A binder for this site has to solve two problems at once. The surface mixes strand residues, some greasy and some with almost no side chain, with loops rich in arginine. Greasy patches reward side chains that shed water, while the arginines are positively charged and call for negative partners. A side chain that suits one patch can be wrong for its neighbour.

The target is a PAAR domain-containing protein, and the binder is a 94-residue minibinder built from helices. Everything below, shapes and binding effects alike, comes from computation; none of it was measured.

Target sequence: MIHTDEPIMARLGDITDHGGKIVEATPDLTDEGISIALDGHLVACPRCGGKYPIIASGRRRHNGKRIAYIGDITTCGATLVRA

Starting design: QSLEELLRKIENGEKDFEVLEQAILALKEADIDDYYRGIARLYVRLMRLKEANLSPEERERELEEIIRELKALIKAVIAAIAAEAAAKKKKKQQ

Predicted starting complex, target first:
Amino acid sequence: MIHTDEPIMARLGDITDHGGKIVEATPDLTDEGISIALDGHLVACPRCGGKYPIIASGRRRHNGKRIAYIGDITTCGATLVRA
Amino acid sequence: QSLEELLRKIENGEKDFEVLEQAILALKEADIDDYYRGIARLYVRLMRLKEANLSPEERERELEEIIRELKALIKAVIAAIAAEAAAKKKKKQQ
Repeated sequence: MIHTDEPIMARLGDITDHGGKIVEATPDLTDEGISIALDGHLVACPRCGGKYPIIASGRRRHNGKRIAYIGDITTCGATLVRA
Repeated sequence: QSLEELLRKIENGEKDFEVLEQAILALKEADIDDYYRGIARLYVRLMRLKEANLSPEERERELEEIIRELKALIKAVIAAIAAEAAAKKKKKQQ
């Protein structure tokens, strides 16, 4: 784990520990030019056979939705990790 | 269905997976910052139990733990909603 207290925002194309990938993110909020994922945004999961929304746990919000962070989970139980 | 109704069903022994899932989703809809992580973790535990290849004894033990935590979380969220409403009332009366 990186030596910092700052959470790492999840982004379009980040992966999961199920081998899935974040496929939905907001175009109007970016981190280093990559769109940020929010609560409810979809993750394609080949292990579970579908697309599953992120359950974003952070307190920060964008347009009323919580910002997703690395370490957050999806409804299929996958954990978001940095690609 | 209200959180109070769902709590009563679960306290009366309801163990149907759909009812438990409905209760967790109702907690998520309440969107209380302090409890959101607990709600997410509990949802994942329930979904993992659905997919798990566990013995009947292990499945029942995990289900009992999920139900215990779910009831505690519903009660906490109901109390948090009530406290929030009371705080708003006090603010307006000043």

On the target, I55 and I73 are the greasy spots, R59, R61 and R66 carry positive charge, D39 and D72 carry negative charge, and G71 and G77 leave backbone exposed. On the binder, the residues to watch lie at the end of helix 2, in the loop around positions 31 to 34, and along helix 3. The model offers no trustworthy docked arrangement for the starting design, so the first comparisons have little structure to lean on. The starting design is the first parent.

## I32→R + Y36→W + A40→R

Q: Would swapping the parent for the I32→R + Y36→W + A40→R design improve our predicted hit against the target?

A: No, a predicted setback. The edits put a positive charge in the loop at 32, a larger aromatic at 36 on helix 3, and a long charged chain in place of the small A40. Neither design has a dependable pose, so contacts can't explain the drop. One possible inference is that two added positive charges suit an arginine-rich surface poorly, but the three edits can't be separated here. The parent stays.

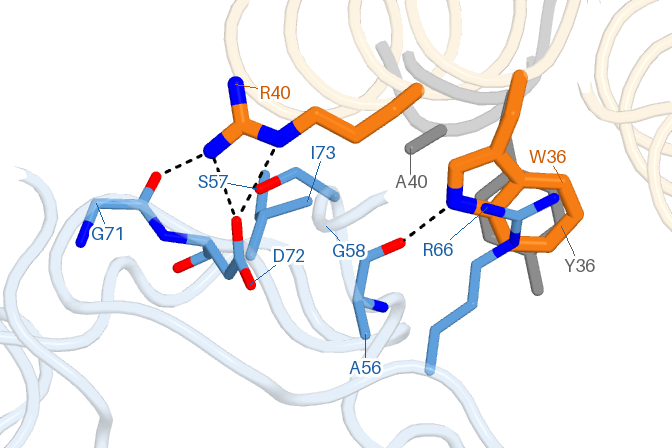
Close-up of Y36→W and A40→R near the target's S57, R66, G71 and I73, with the old side chains gray, the new ones orange and the target's residues blue. These views use one predicted model apiece and draw its polar contacts as dashes; the description keeps to bonds found in a majority of the models.

## A40→R

Q: Does A40→R alone bring about stronger predicted binding than that of the parent?

A: No, binding is predicted to weaken. This is one of the previous three edits on its own, so arginine at 40 is unfavorable by itself in this background. Again there is no reliable pose before or after. The likely reason is bulk and charge: alanine is small and nonpolar, and arginine is neither. The parent is unchanged.

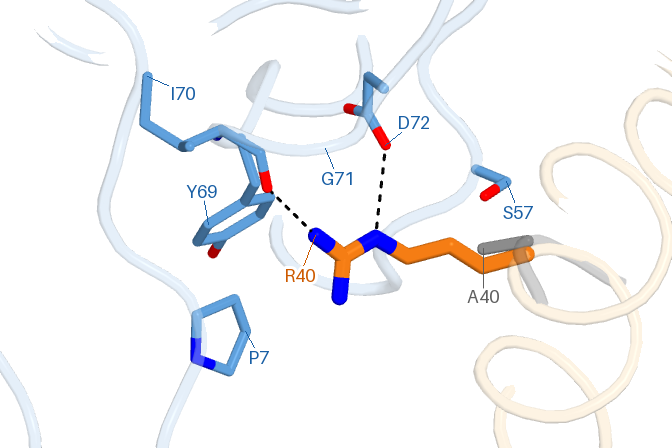
Close-up of A40→R near the target's S57, I70, G71 and D72, with the old binder laid onto the new pose.

## V44→R + I81→A + K90→A

Q: Is V44→R + I81→A + K90→A expected to be affinity-enhancing or affinity-reducing?

A: Expected to be neither. V44 sits on helix 3, while I81 and K90 are on helix 4. In the new model, R44's side chain hydrogen-bonds to the backbone of the target's G71 and rests against I73. The alanines at 81 and 90 make no lasting contact with the target. Arginine can plausibly do both jobs at 44, having a polar end and a long carbon chain, yet the prediction for the trio is level. The contacts don't say why, and the parent stays.

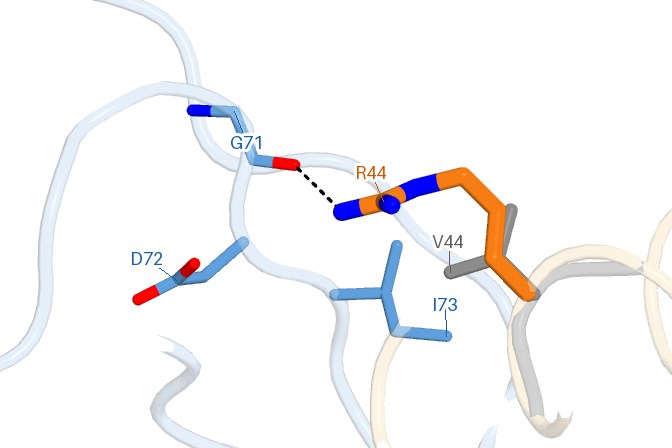
Close-up of V44→R near the target's G71, D72 and I73, with the old binder laid onto the new pose.

## D33→W + Y36→Q + R37→T

Q: If D33→W + Y36→Q + R37→T were made, would predicted binding to the target suffer?

A: Yes, it would be expected to suffer. The loop loses a negative charge at 33, and the start of helix 3 trades an aromatic for a polar chain at 36 and an arginine for a short threonine at 37. No pose is solid enough to show what each residue was doing. Losing an acid that could pair with the target's arginines may contribute, but the blame can't be divided among three edits. The parent stays.

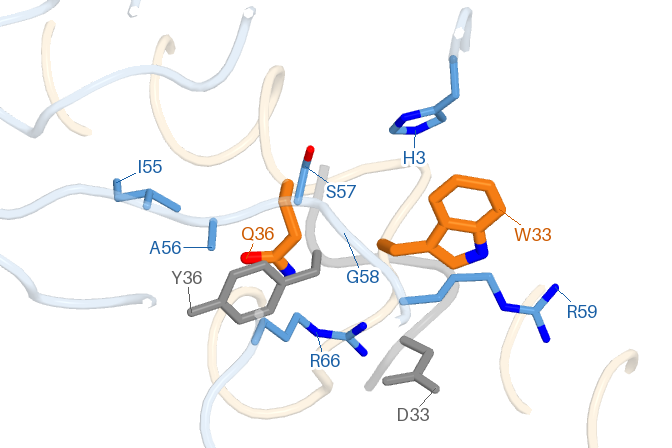
Close-up of Y36→Q and D33→W near the target's I55, S57, R59 and R66.

## R41→M

Q: How does R41→M look for predicted binding?

A: Unremarkable, with predicted binding unchanged. This helix 3 edit swaps a charged chain for a greasy one of fair length. Such a large change in character with no predicted effect suggests that position 41 doesn't depend on its charge, though without a dependable pose that remains an inference. The parent keeps R41.

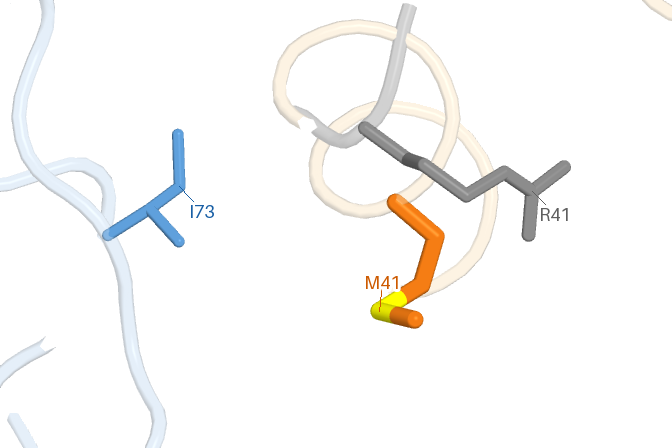
Close-up of R41→M near the target's I73.

## Y43→F

Q: Would swapping the parent for the Y43→F design improve our predicted hit against the target?

A: No, it's a lateral change by prediction. Phenylalanine keeps the aromatic ring of Y43, on helix 3, and drops only its hydroxyl. The level result suggests that the hydroxyl adds little in this background, although no trustworthy pose shows what it was touching. Y43 remains in the parent.

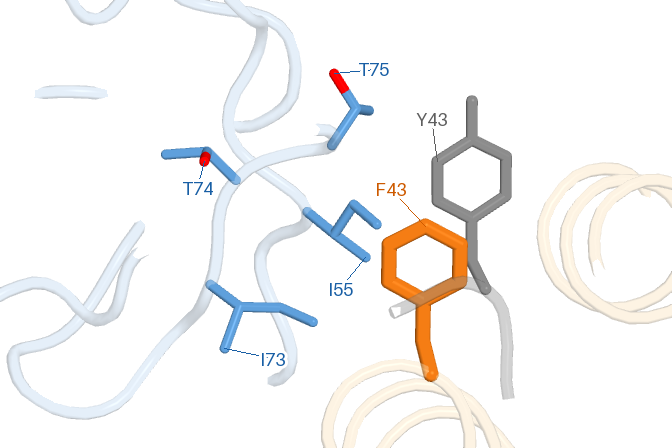
Close-up of Y43→F near the target's I55, I73, T74 and T75.

## Y43→S

Q: Does Y43→S bring about stronger predicted binding than that of the parent?

A: No, binding is predicted to weaken. Serine keeps a hydroxyl but loses the whole ring. Set beside the phenylalanine edit, this points to the ring as the part that matters at 43, a sensible inference where greasy target residues are close by. The poses are too uncertain to confirm it from contacts. The parent still carries Y43.

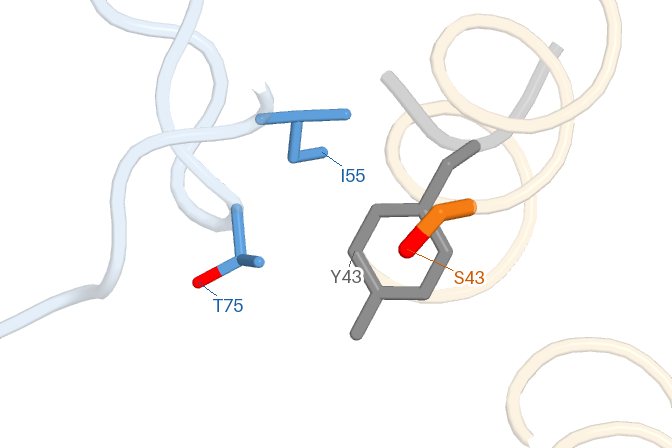
Close-up of Y43→S near the target's I55 and T75.

## Y36→I

Q: Is Y36→I expected to be affinity-enhancing or affinity-reducing?

A: Expected to be enhancing, and by a large margin. At the start of helix 3, a bulky aromatic gives way to a compact, branched, greasy side chain. The tyrosine had no reliable placement; I36 now sits against the target's S57 in a pose that can be read. A plausible reason is that isoleucine's smaller size fits this spot better. Y36→I is carried forward, and this design becomes the parent.

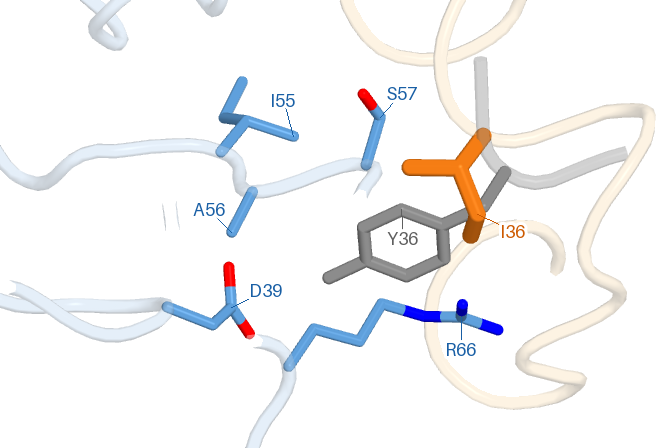
Close-up of Y36→I near the target's D39, I55, S57 and R66.

## K28→H

Q: If K28→H were made, would predicted binding to the target suffer?

A: Yes, it would be expected to suffer. In the parent, K28 on helix 2 forms a salt bridge with the target's D39 and lies against I55. H28 keeps the I55 contact but loses the salt bridge. The pose also shifts: D33 gains a salt bridge with the target's R61, while R37 loses its contacts with S57 and D72. The lost charge pairing at 28, with nothing replacing it there, is a likely part of the cost. The parent keeps K28.

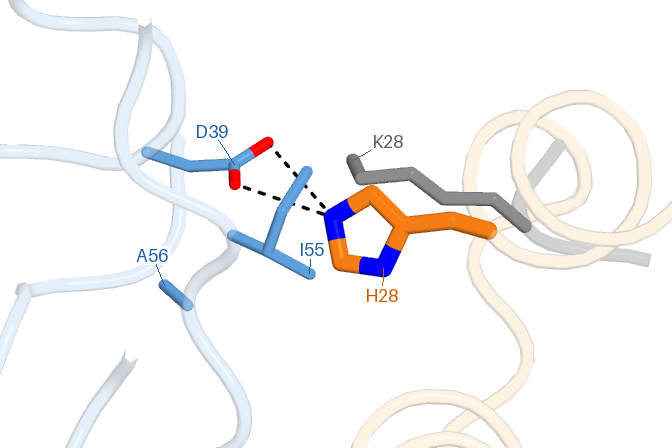
Close-up of K28→H near the target's D39, I55 and A56.

## I32→V

Q: How does I32→V look for predicted binding?

A: Unremarkable, with predicted binding unchanged. Both side chains are greasy and branched, and each only grazes the target's R66 from the loop. Elsewhere, D33 loses a salt bridge with the target's R59, while R37 gains a hydrogen bond to the backbone of I70 and a contact with G71. So slight a change at a lightly used position plausibly leaves little to gain or lose. The parent keeps I32.

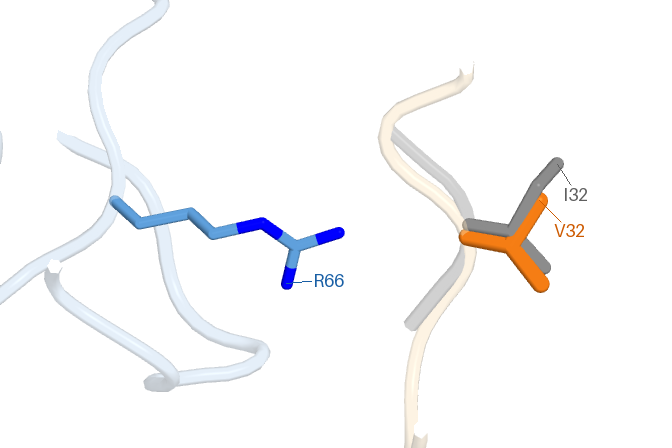
Close-up of I32→V near the target's R66.

## D33→E

Q: Would swapping the parent for the D33→E design improve our predicted hit against the target?

A: No, a predicted setback. D33, in the loop, lies against the target's R59 and forms salt bridges with both R59 and R66. E33 has the same charge on a longer chain, but keeps only the R59 pairing. The neighbouring D34 also loses its salt bridge with R59, though I36 gains a contact with R66. The inference is that length matters here as well as charge. D33 stays in the parent.

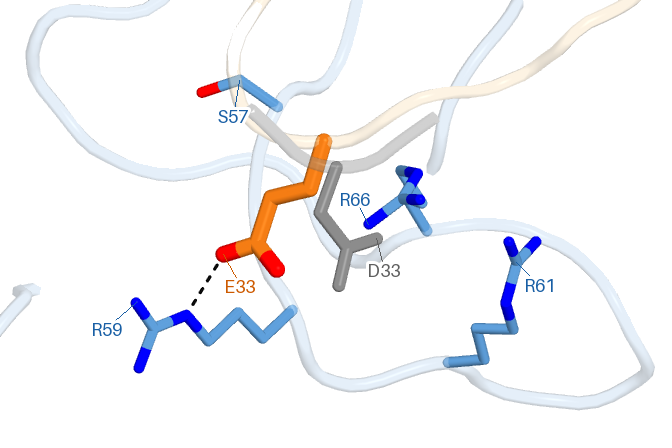
Close-up of D33→E near the target's S57, R59, R61 and R66.

## D33→T + I36→V + A40→E

Q: Does D33→T + I36→V + A40→E bring about stronger predicted binding than that of the parent?

A: No, predicted binding weakens severely. In the parent, D33 pairs with the target's R59 and R66, I36 sits against S57, and A40 lies against I55 and I73. The edited design has no dependable pose, so none of these contacts can be relied on. Threonine can't supply D33's negative charge, and glutamate brings charge to A40's greasy surroundings; either could hurt, but the design doesn't separate them. The parent stands.

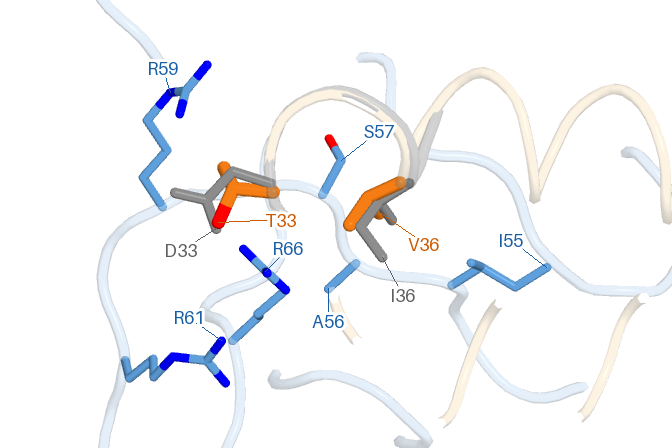
Close-up of D33→T and I36→V near the target's S57, R59, R61 and R66, with the variant laid onto the earlier design's pose.

## V44→R

Q: Is V44→R expected to be affinity-enhancing or affinity-reducing?

A: Expected to be enhancing. V44 had rested against the target's G77. R44's side chain hydrogen-bonds to the backbone of G71 and to T79, and also lies along I73. The pose shifts too: D33 exchanges its salt bridge with R59 for one with R61, D31's backbone hydrogen-bonds to R61, and R37 gives up its contacts with S57 and D72. Arginine's length and polar end plausibly let it reach more of this surface than valine can. V44→R joins Y36→I in the new parent.

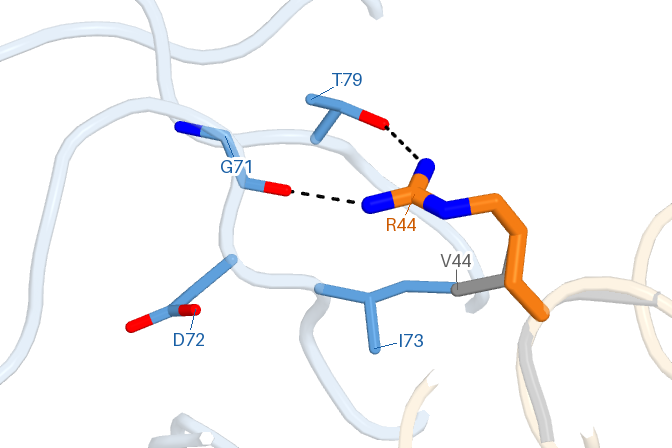
Close-up of V44→R near the target's G71, D72, I73 and T79, with the old binder laid onto the new pose.

## I32→H + I36→L + A40→S

Q: If I32→H + I36→L + A40→S were made, would predicted binding to the target suffer?

A: Yes, it would be expected to suffer badly. Yet the contacts barely move. H32 still only grazes the target's R66, L36 still sits against S57 and R66, and S40 makes the same sort of light contact as A40, trading I73 for A56. The clearest loss is the hydrogen bond from D31's backbone to R61. That hardly accounts for so large a drop, and the three edits can't be told apart. The parent is unchanged.

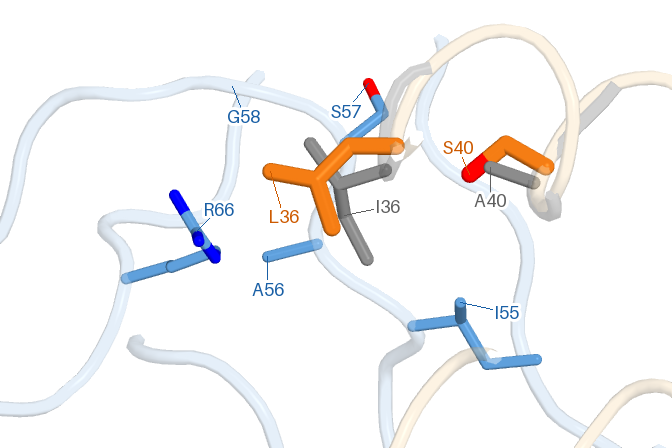
Close-up of I36→L and A40→S near the target's I55, A56, S57 and R66.

## R59→K

Q: How does R59→K look for predicted binding?

A: Unremarkable, with predicted binding unchanged. This is the binder's own R59, on helix 4, not the target's R59 in the arginine-rich loop. Neither side chain keeps any contact with the target, and the positive charge is preserved, so a flat result is unsurprising. The parent keeps its arginine.

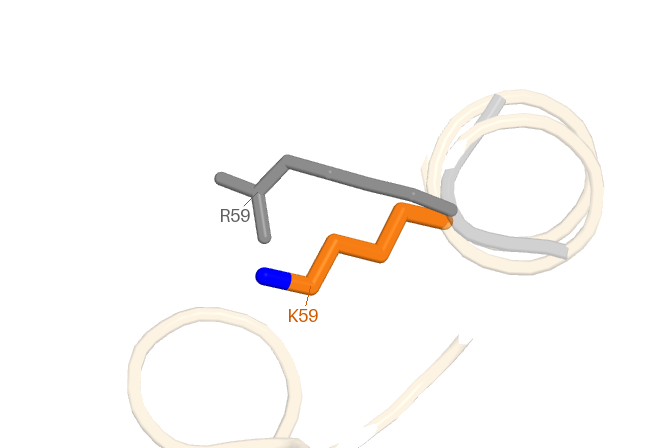
Close-up of R59→K on the binder, with no target residue close enough to be drawn.

## K28→H + E29→A + K92→Q

Q: Would swapping the parent for the K28→H + E29→A + K92→Q design improve our predicted hit against the target?

A: Yes, a predicted improvement. K28 again gives up its salt bridge with the target's D39, but this time H28's side chain hydrogen-bonds to the backbone of A56 while staying against I55. L25, also on helix 2, gains a contact with I55, and R44 loses its hydrogen bond to T79. Positions 29 and 92 don't touch the target before or after. The new polar contact may offset the lost charge pairing, but the three edits came together, so none can claim the gain. All three are carried forward in the new parent.

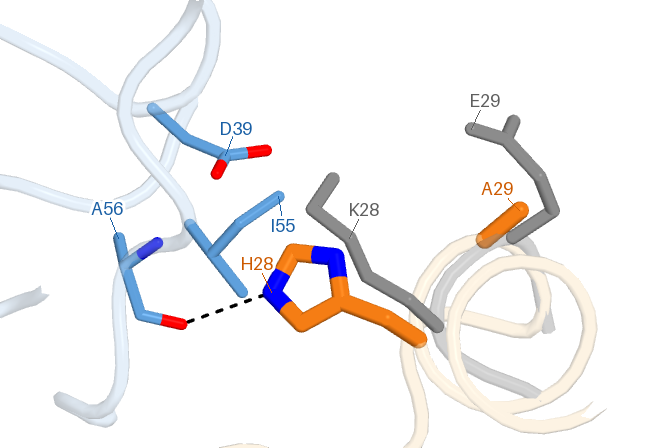
Close-up of K28→H and E29→A near the target's D39, I55 and A56.

## L3→M + L6→Y + A72→E

Q: Does L3→M + L6→Y + A72→E bring about stronger predicted binding than that of the parent?

A: No; predicted binding matches the parent's. Positions 3 and 6 on helix 1 and 72 on helix 4 make no lasting contact with the target in either design. The one recorded difference is that I36 loses its contact with S57, with no visible penalty. Edits this far from the interface plausibly have little direct say in binding. The parent stays.

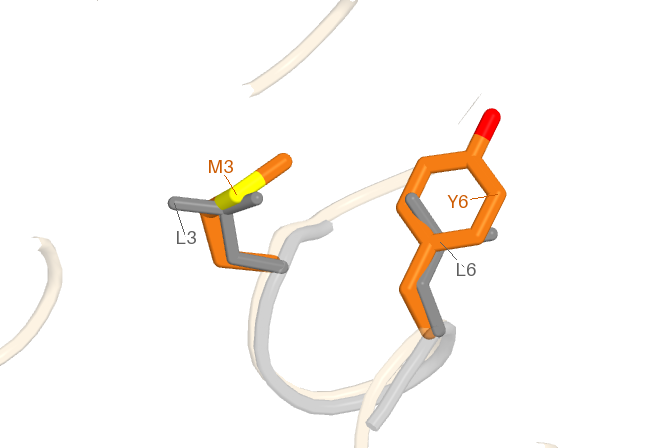
Close-up of L3→M and L6→Y, with no target residue close enough to be drawn.

## What this target wants from a binder

The best design overall is the parent left standing, which carries Y36→I, V44→R, K28→H, E29→A and K92→Q. Its predicted binding is far better than the starting design's, and its modelled interface is a confident one.

Final design: QSLEELLRKIENGEKDFEVLEQAILALHAADIDDYIRGIARLYRRLMRLKEANLSPEERERELEEIIRELKALIKAVIAAIAAEAAAKKKKQQQ

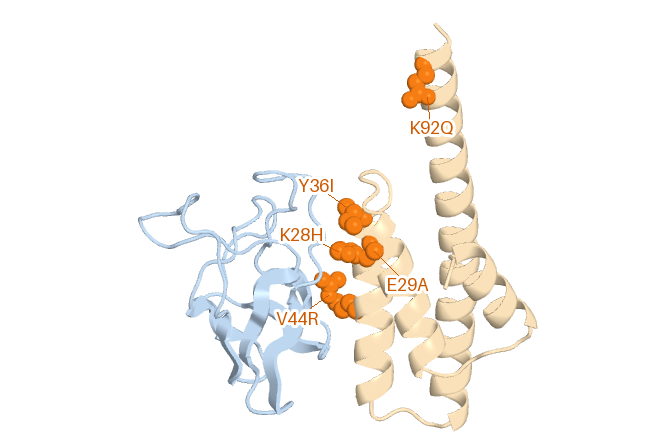
The whole final complex, with the target in pale blue, the binder in pale orange and the side chains that differ from the start as orange spheres.

The predictions favor a negatively charged loop facing the target's arginines. D31 and D33 both pair with R61 and R66, and D34 pairs with R59. At 33, aspartate is the one to keep: glutamate alone is predicted to be worse, and the designs with tryptophan or threonine there also fall, though other edits came with them.

Helix 3 carries the middle of the interface. Position 36 favors isoleucine, against S57 and R66; tryptophan, glutamine, valine and leucine all appear in weaker designs, but never alone. Position 40 favors a small, nonpolar alanine. Arginine there is predicted to hurt by itself, while glutamate and serine were tried only in company. Position 43 wants an aromatic ring, near I55, I73 and T75; phenylalanine matches tyrosine in the early background, and serine falls short. Position 44 favors arginine, which reaches the backbone of G71 and lies along I73, although its benefit did not show when it first appeared alongside two other edits. M47 adds greasy contact with I73 and G77, but was never varied.

On helix 2, L25 and H28 cover I55. Histidine at 28 depends on context: worse alone in an earlier parent, part of a better design later. Position 32 tolerates valine.

What to avoid, on these predictions, is removing or lengthening the acid at 33, putting bulk or charge at 40, or stripping the ring from 43. Edits that never touch the target, such as lysine at the binder's position 59, are the least likely to repay the effort.